The target was the head-tail connector protein of an unclassified Wolbachia.

Target sequence: MSIRSTSPRISVQRKSKPESFPVTLEEVKSFLRIENDQDDKLISDLIFMATDYAEWHMEKSLVKQTWQVSYEDYVPRRIYLSYGPVSKIVLATAMMSKNQEKSTLKYYFSDVGGYVEFFNCLNAIRVDVVYEAGYDNVPEQIKLGIMCNSSDLI

Starting minibinder sequence: SSSFKFLYFVLLIIIMVLKGISKDDIKKELKELIEYLFEDIGEDPDSEEYQDFIKKLKNLTTRSEFLEFLKELLEYYFNKIKNQ

In silico complex, binder last:
């Protein structure tokens, strides 16, 4: 009889920084006809920080990007994926023991439910799921709404 | 929570500053953001930190000052929720 933790250790990390934001510096400058570069870095930092905060707070991806979720100590049969909407699973792997290479898992993916469900991985010491999440077109609607209505919404 | 409202609120302020909207209107929106963020982290609006942000807000005049203030406020907020 093995003693196992019933509480999984879960981590979620961004695998790559997204190449775009809901509103980019160039788009803001073009729309507002700003021709100087005086505050460019500061504006870019603020856009990134606002987007990052919103994503972290909502647990939603506003633009397409890649995440990894990792489970250690206890791996449930069904793993819910944060930072949705989830569009696809890139790779799911398991480590069955410290002395073995990771192996690819078979899974069922529910895009509506935002989860993967495994058929045969229950004794793994670690599972990693790499997935893509983010809205297709929501950033464009946000850009247009903000740019067209910002002075009037107050 | 209405997390999209947070994103819209921050982006609205950035756009107002860049469009050169009146300083009073920008300060009104920044004050509302301060109130929202402090309520979210559970800090008393009579706290020394809240009052320091309000005092600094009153003295802002330039575009760069408004943007730096917004960044400072968001960094404070992020640090607080990360440590909860």
């Amino acid at each position: 009889m093995s003693i196992r933790s019933t509480s999984p250790r879960i981590s979620v990390q961004r695998k790559s920084k997204p190449e775009s934001f809901p509103v980019t510096l160039e788009e803001v400058k073009s729309f507002l006809r700003i021709e100087n570069d005086q505050d460019d870095k500061l504006i870019s930092d603020l856009i990134f920080m606002a987007t990052d905060y919103a994503e972290w707070h909502m647990e939603k991806s506003l633009v397409k990007q890649t995440w990894q979720v990792s489970y250690e100590d206890y791996v449930p049969r069904r793993i819910y994926l944060s930072y949705g909407p989830v569009s696809k699973i890139v790779l799911a792997t398991a480590m069955m023991s410290k002395n073995q290479e990771k192996s690819t898992l078979k899974y069922y993916f529910s895009d509506v439910g935002g989860y993967v469900e495994f058929f045969n991985c229950l004794n793994a010491i670690r599972v990693d799921v790499v997935y893509e999440a983010g809205y297709d077109n929501v950033p464009e609607q946000i850009k247009l709404g903000i740019m067209c209505n910002s002075s009037d919404l107050i | 929570s209405s997390s999209f409202k947070f994103l819209y609120f921050v982006l609205l302020i950035i756009i107002m500053v860049l469009k050169g909207i009146s300083k009073d209107d920008i300060k009104k929106e920044l004050k509302e953001l301060i109130e929202y963020l402090f309520e979210d982290i559970g800090e008393d609006p009579d706290s020394e930190e809240y009052q320091d942000f309000i005092k600094k807000l009153k003295n802002l005049t330039t575009r760069s000052e408004f943007l730096e203030f917004l960044k400072e406020l968001l960094e404070y907020y992020f640090n607080k929720i990360k440590n909860q």

Every structure and every change in binding described here was predicted by computation, not measured.

## Design 1: I81A

The replacement I81A shortened a side chain in binder helix 4, and the modelled interaction got stronger. The starting binder could not be placed reliably on the target, whereas this one settled with A81 against target W56. The branched isoleucine may have been too bulky to sit beside that large ring. This design became the parent, the best sequence so far and the basis for further replacements.

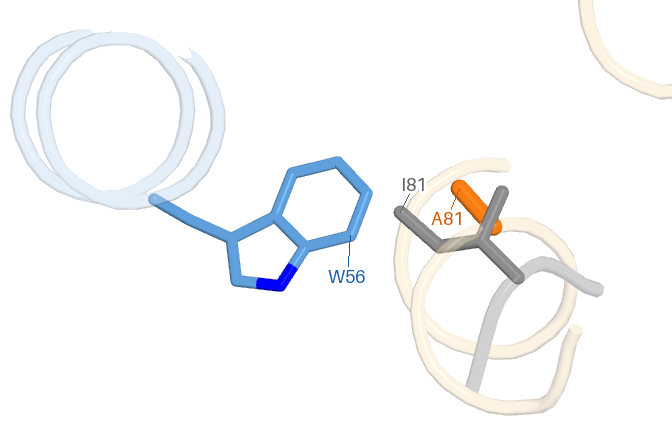
I81A beside target W56, with the old side chain in gray, the new one in orange and target residues in blue. Each close-up shows one of several predicted models, with close polar atoms joined by dashes; the description keeps to bonds found in a majority of the models.

## Design 2: F6Y and R63E

Combining F6Y in helix 1 with R63E in helix 4 gave a large predicted loss. In the parent, F6 lay against target Y53, and R63 grazed target N36 and D39; the variant had no dependable binding position. Glutamate may have been repelled by D39, although the added tyrosine hydroxyl could also have contributed. The parent was kept.

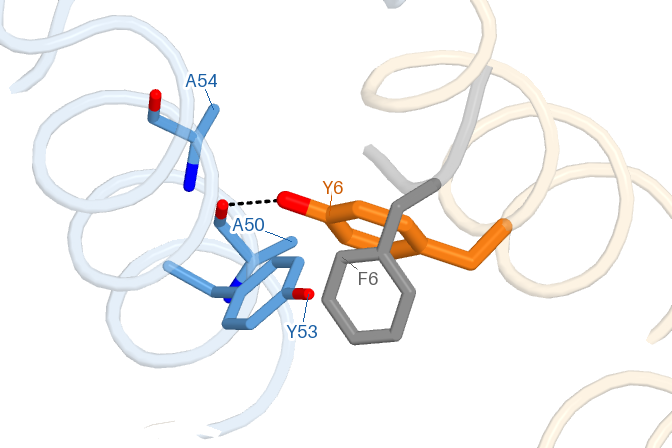
F6Y with target A50, Y53 and A54.

## Design 3: L12K and K19A

With L12K and K19A, both in helix 1, the design scored level with the parent. K12 still rested on target L153, plausibly using its hydrocarbon stem as leucine had. A19 only brushed target L32 and I154, which K19 had packed against, while binder F6 gained contact with target A50. Neither replacement was carried forward.

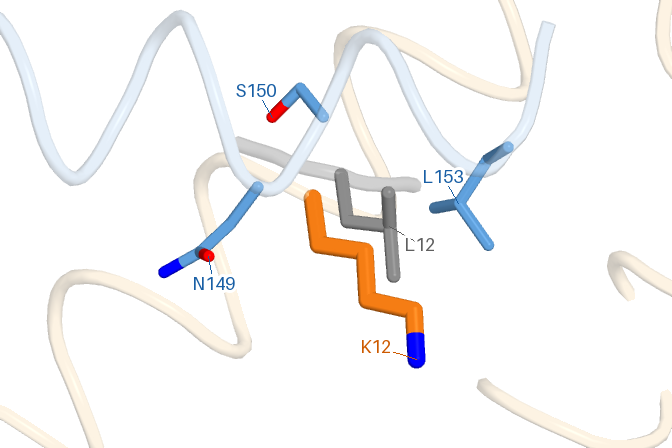
L12K with target N149, S150 and L153.

## Design 4: Y8Q and S64T

Y8Q in helix 1 and S64T in helix 4 together produced a predicted gain. Y8 had packed against target N149 and hydrogen-bonded to its backbone. The slimmer glutamine instead bonded to the backbone of target Q141 and touched target I146. T64 preserved serine's hydrogen bond to target D39.

Elsewhere, binder R63 formed a salt bridge with that aspartate, and binder S3 and F6 met target A54 and A50, respectively. The gain could not be assigned to either replacement alone, and both entered the parent.

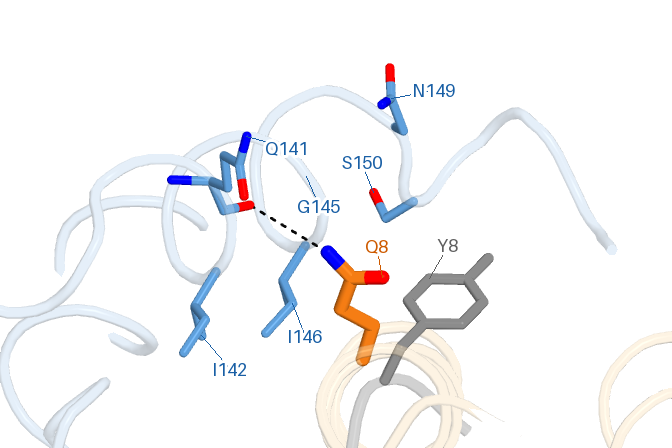
Y8Q with target residues including Q141, I146 and N149.

## Design 5: L7Q

After L7Q in helix 1, the modelled interaction became much weaker. Leucine had packed against target A50 and I142, whereas glutamine lay against target A54. Binder S3, F6 and L67 also lost contacts, though F78 reached target W56. A polar amide probably suited this hydrophobic patch poorly, since burying it costs hydrogen bonds to water. L7 stayed.

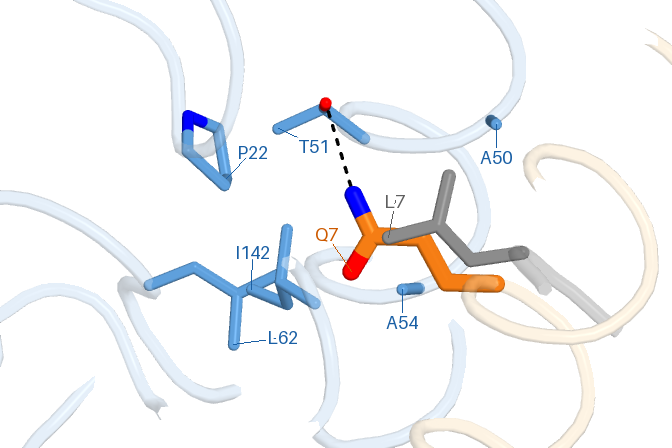
L7Q with target residues including A50, A54 and I142.

## Design 6: V10R and K82E

The design carrying V10R in helix 1 and K82E in helix 4 scored far below the parent. V10 had sat against target A50 and K82 against target W56, but no reliable complex emerged afterward. A long, charged arginine in valine's small nonpolar site was a likely cause, though the charge reversal at position 82 could not be excluded. Both were discarded.

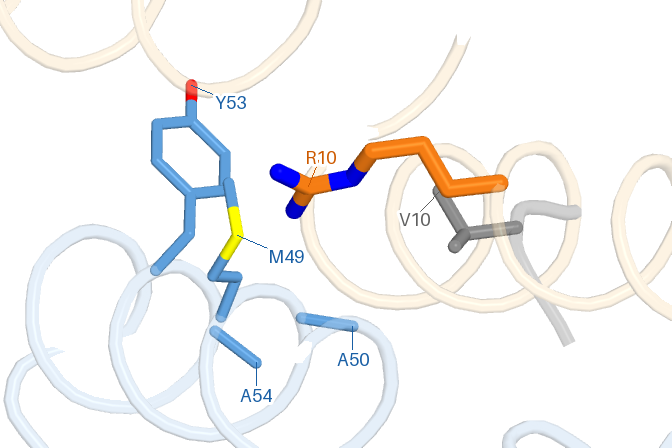
V10R with target M49, A50, Y53 and A54.

## Design 7: E29L

E29L exchanged an acidic side chain in helix 2 for a hydrophobic one, at a large predicted loss. Neither residue touched the target consistently, so direct contacts did not explain the result. Binder S3, F6 and L67 lost their packing against target A54, A50 and I43, respectively, which suggested an indirect shift in how the helices sat. The parent retained E29.

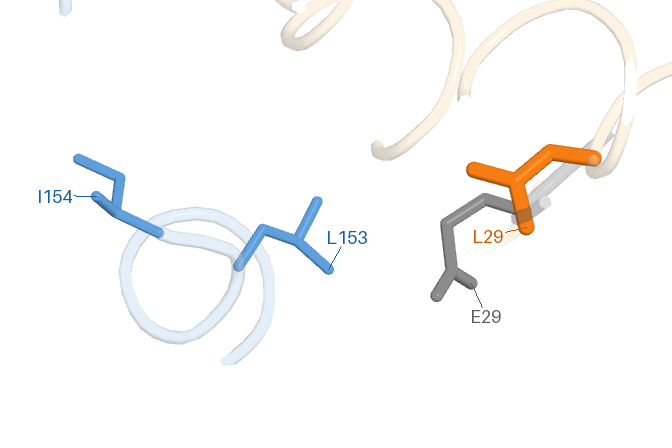
E29L with target L153 and I154.

## Design 8: L11M

The helix 1 replacement L11M strengthened the modelled interaction. Leucine had contacted target V23 and I146, while methionine reached target I47. Binder F4 moved from target M58 and L62 onto I146, binder Q8 hydrogen-bonded to the backbone of target G145, and binder L18 left target I34. Methionine, hydrophobic but unbranched and flexible, may have let the helix seat itself better. M11 was carried forward.

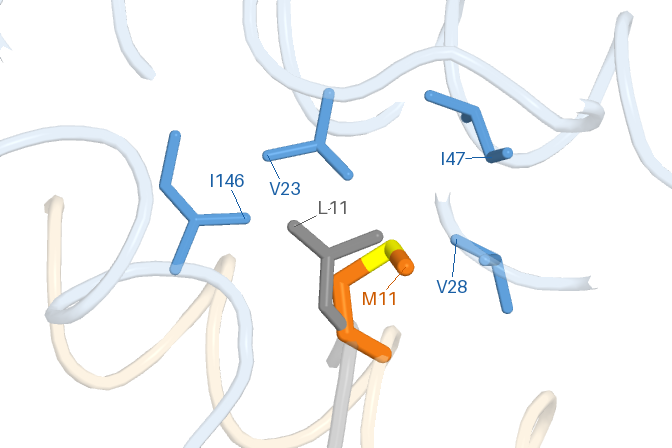
L11M with target V23, V28, I47 and I146.

## Design 9: F6V and K82Q

Pairing F6V in helix 1 with K82Q in helix 4 gave a design that scored above the parent. F6 had touched target A50 and Y53, but valine made no lasting contact. Q82 kept lysine's contact with target W56 and added Y53. Binder S3, F4 and L7 gained packing against target Y53, M58 and T51, respectively, while Q8 and I14 of the binder lost some.

Removing the phenyl ring may have made room around target Y53, although the two effects were not separated. This design became the parent.

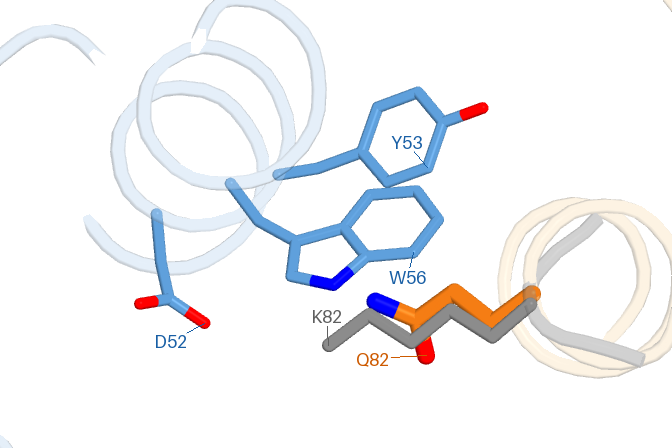
K82Q with target D52, Y53 and W56.

## Design 10: L12V and L70I

L12V in helix 1 and L70I in helix 4 led to a predicted loss. L12 had packed against target N149 and S150, whereas the shorter valine only grazed target L153. I70 kept leucine's contact with target L46, and contacts shifted near the start of helix 1. Lost reach at position 12 was one plausible cause; another was that both new residues branch at the beta carbon, which suits helices less well. Neither was kept.

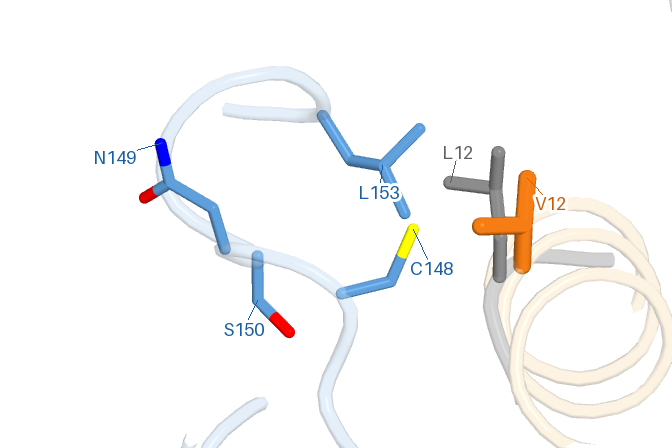
L12V with target C148, N149, S150 and L153.

## Design 11: M11I and L67P

When M11I in helix 1 accompanied L67P in helix 4, the modelled interaction weakened sharply. M11 had nestled among target V23, I47, I146 and M147, and L67 among target D39, L42, I43 and L46. The variant could not be positioned with confidence. Proline lacks the backbone hydrogen needed for helical bonding and probably distorted helix 4, though isoleucine may also have fitted poorly. The parent stood.

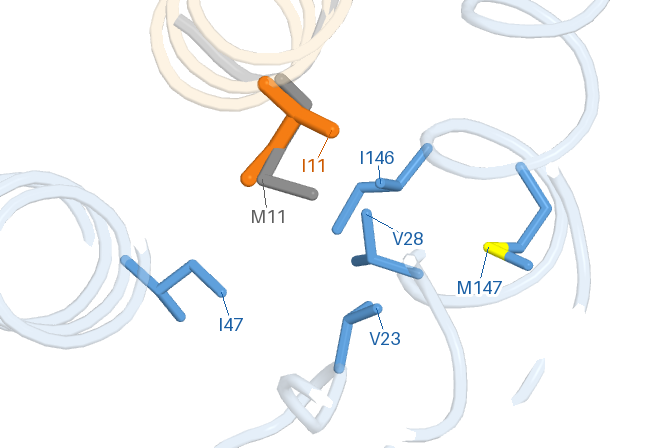
M11I with target V23, V28, I47, I146 and M147.

## Design 12: R63S

R63S in helix 4 left predicted binding essentially unchanged. Arginine had made a salt bridge with target D39 and a hydrogen bond to the backbone of target Q38, while serine scarcely reached either. Those bonds may have been worth little, as is common where water competes for polar groups, or repacking around binder S3, F4 and V6 may have compensated. The parent kept R63.

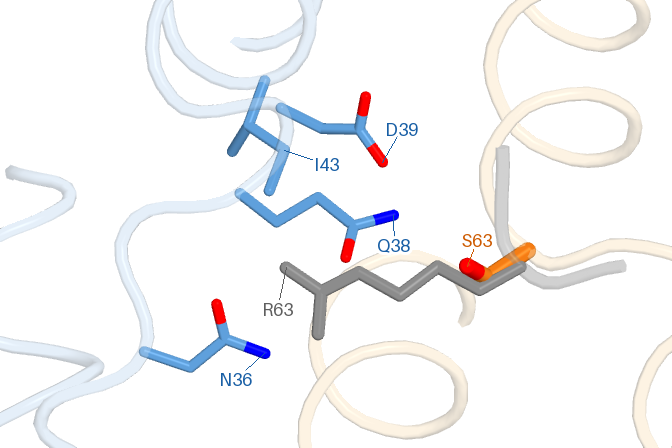
R63S with target N36, Q38, D39 and I43.

## Design 13: L74K and A81G

The helix 4 replacements L74K and A81G brought a large predicted loss. L74 had only skimmed target L46 and M49, and A81 had rested on target Y53; afterward the binder's placement was uncertain. Lysine may have put a charge in nonpolar surroundings, while glycine removed a contacting methyl group and could have loosened the helix. Both were dropped.

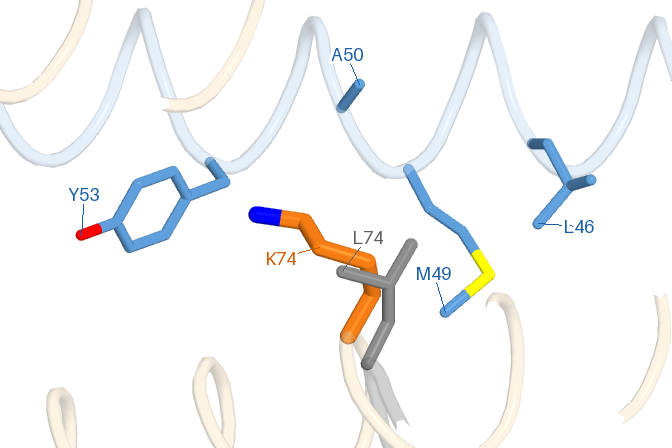
L74K with target L46, M49, A50 and Y53.

## Design 14: S3P

With S3P near the start of helix 1, the design scored about the same as the parent. Serine had touched target Y53, A54 and H57 and hydrogen-bonded to the histidine. Proline gave up that bond and packed against target H57 and M58. Binder V6 gained contact with target Y53 as binder A81 and Q82 lost it. Proline is often tolerated in a helix's first turn, which may explain the mild response. S3 remained.

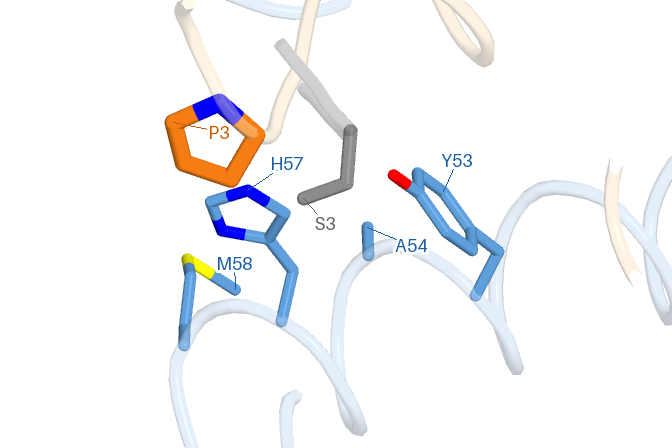
S3P with target Y53, A54, H57 and M58.

## Design 15: L70F

L70F placed an aromatic ring in helix 4 and made no appreciable difference to the modelled interaction. Phenylalanine lay against target L46 just as leucine had, and binder T64 lost its packing against target D39. The extra bulk found no new partner, which probably explained the lack of benefit. The parent was unchanged.

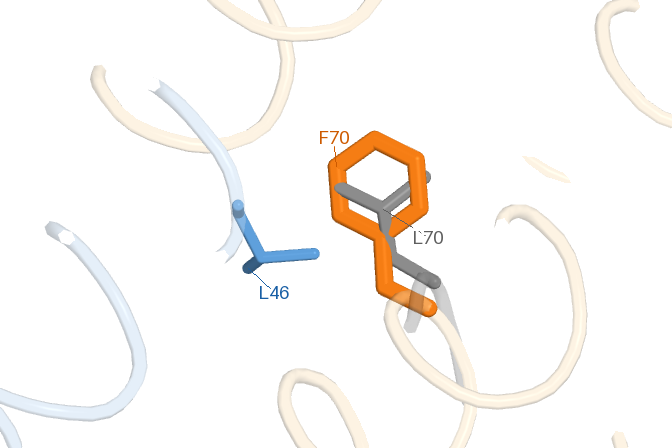
L70F with target L46.

## Design 16: I14N and I21V

I14N in helix 1, together with I21V in the following loop, scored far below the parent. I14 had packed against target I43 and I47, while I21 had only brushed target L153. No trustworthy arrangement was found for the variant. A polar asparagine facing hydrophobic isoleucines was the likelier cause, although it was not tested alone. Neither replacement was retained.

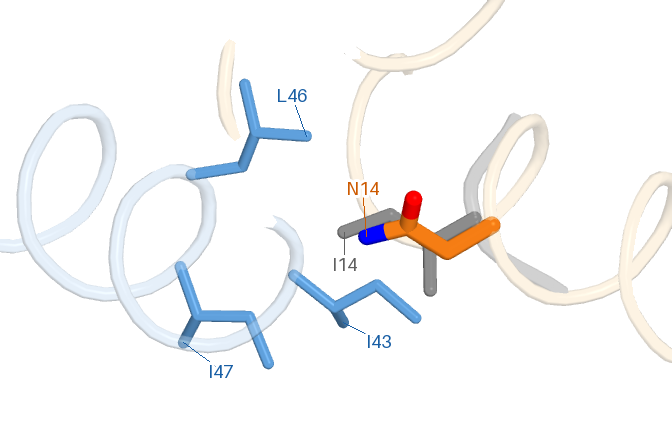
I14N, with the variant laid onto the parent's pose, beside target I43, L46 and I47.

## Design 17: K19A

K19A in helix 1, this time on its own, weakened the modelled interaction. Lysine had packed against target L153 and hydrogen-bonded to its backbone, whereas alanine merely grazed target L32. Binder I15 also lost contact with target V28, L153 and I154, so lysine may have anchored this end of the helix.

The same replacement had caused no net change in design 3, but there it came with L12K, in a parent whose K19 lacked that hydrogen bond. K19 was kept.

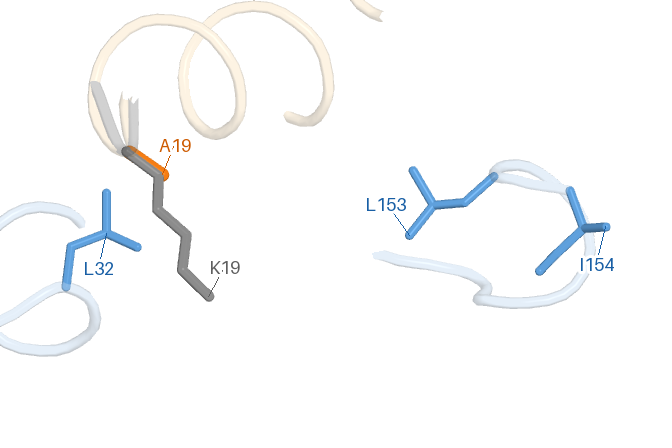
K19A with target L32, L153 and I154.

## The final binder and the target's preferences

Design 9 was the best overall, carrying F6V, Y8Q, L11M, S64T, I81A and K82Q. It scored far above the starting binder, and its interface was predicted with confidence.

Final sequence: SSSFKVLQFVMLIIIMVLKGISKDDIKKELKELIEYLFEDIGEDPDSEEYQDFIKKLKNLTTRTEFLEFLKELLEYYFNKAQNQ

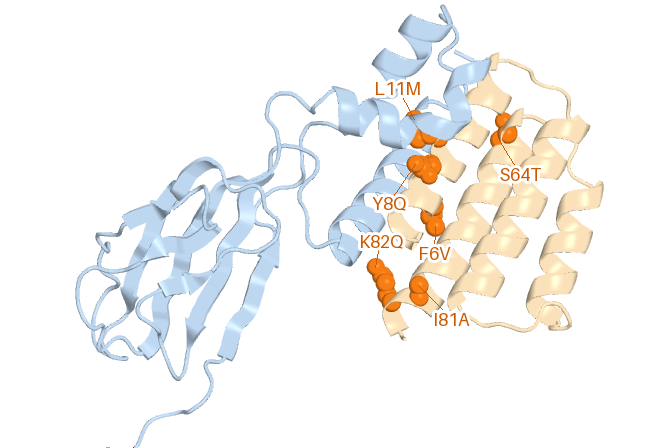
The final complex, with the target in pale blue, the binder in pale orange and side chains that differ from the start as orange spheres.

The predictions favored a hydrophobic face on binder helix 1, where F4, L7, V10, M11, I14, I15 and L18 covered a target surface including L32, I43, I47, A50, I146 and M147. Flexible methionine was preferred to leucine at position 11. Alongside this face, the polar side chains of binder Q8 and K19 reached the backbone of target G145 and L153, respectively.

On helix 4, binder L67, L70 and K71 gathered around target L46, while binder Y77, F78, A81 and Q82 met target Y53, with Q82 also touching target W56. Small alanine was favored over isoleucine at position 81. Valine at 6, glutamine at 8 and 82, and threonine at 64 were supported only as parts of pairs. Positions 3, 63 and 70 tolerated proline, serine and phenylalanine, respectively, without gain.

The predictions argued against a polar residue at binder position 7, against shortening K19 once it bonded to the target backbone, and against E29L despite its lack of steady target contact. Paired replacements suggested, less firmly, avoiding polar or charged residues at 10, 14 and 74, a short side chain at 12, an acid near target D39, and proline or glycine within helix 4.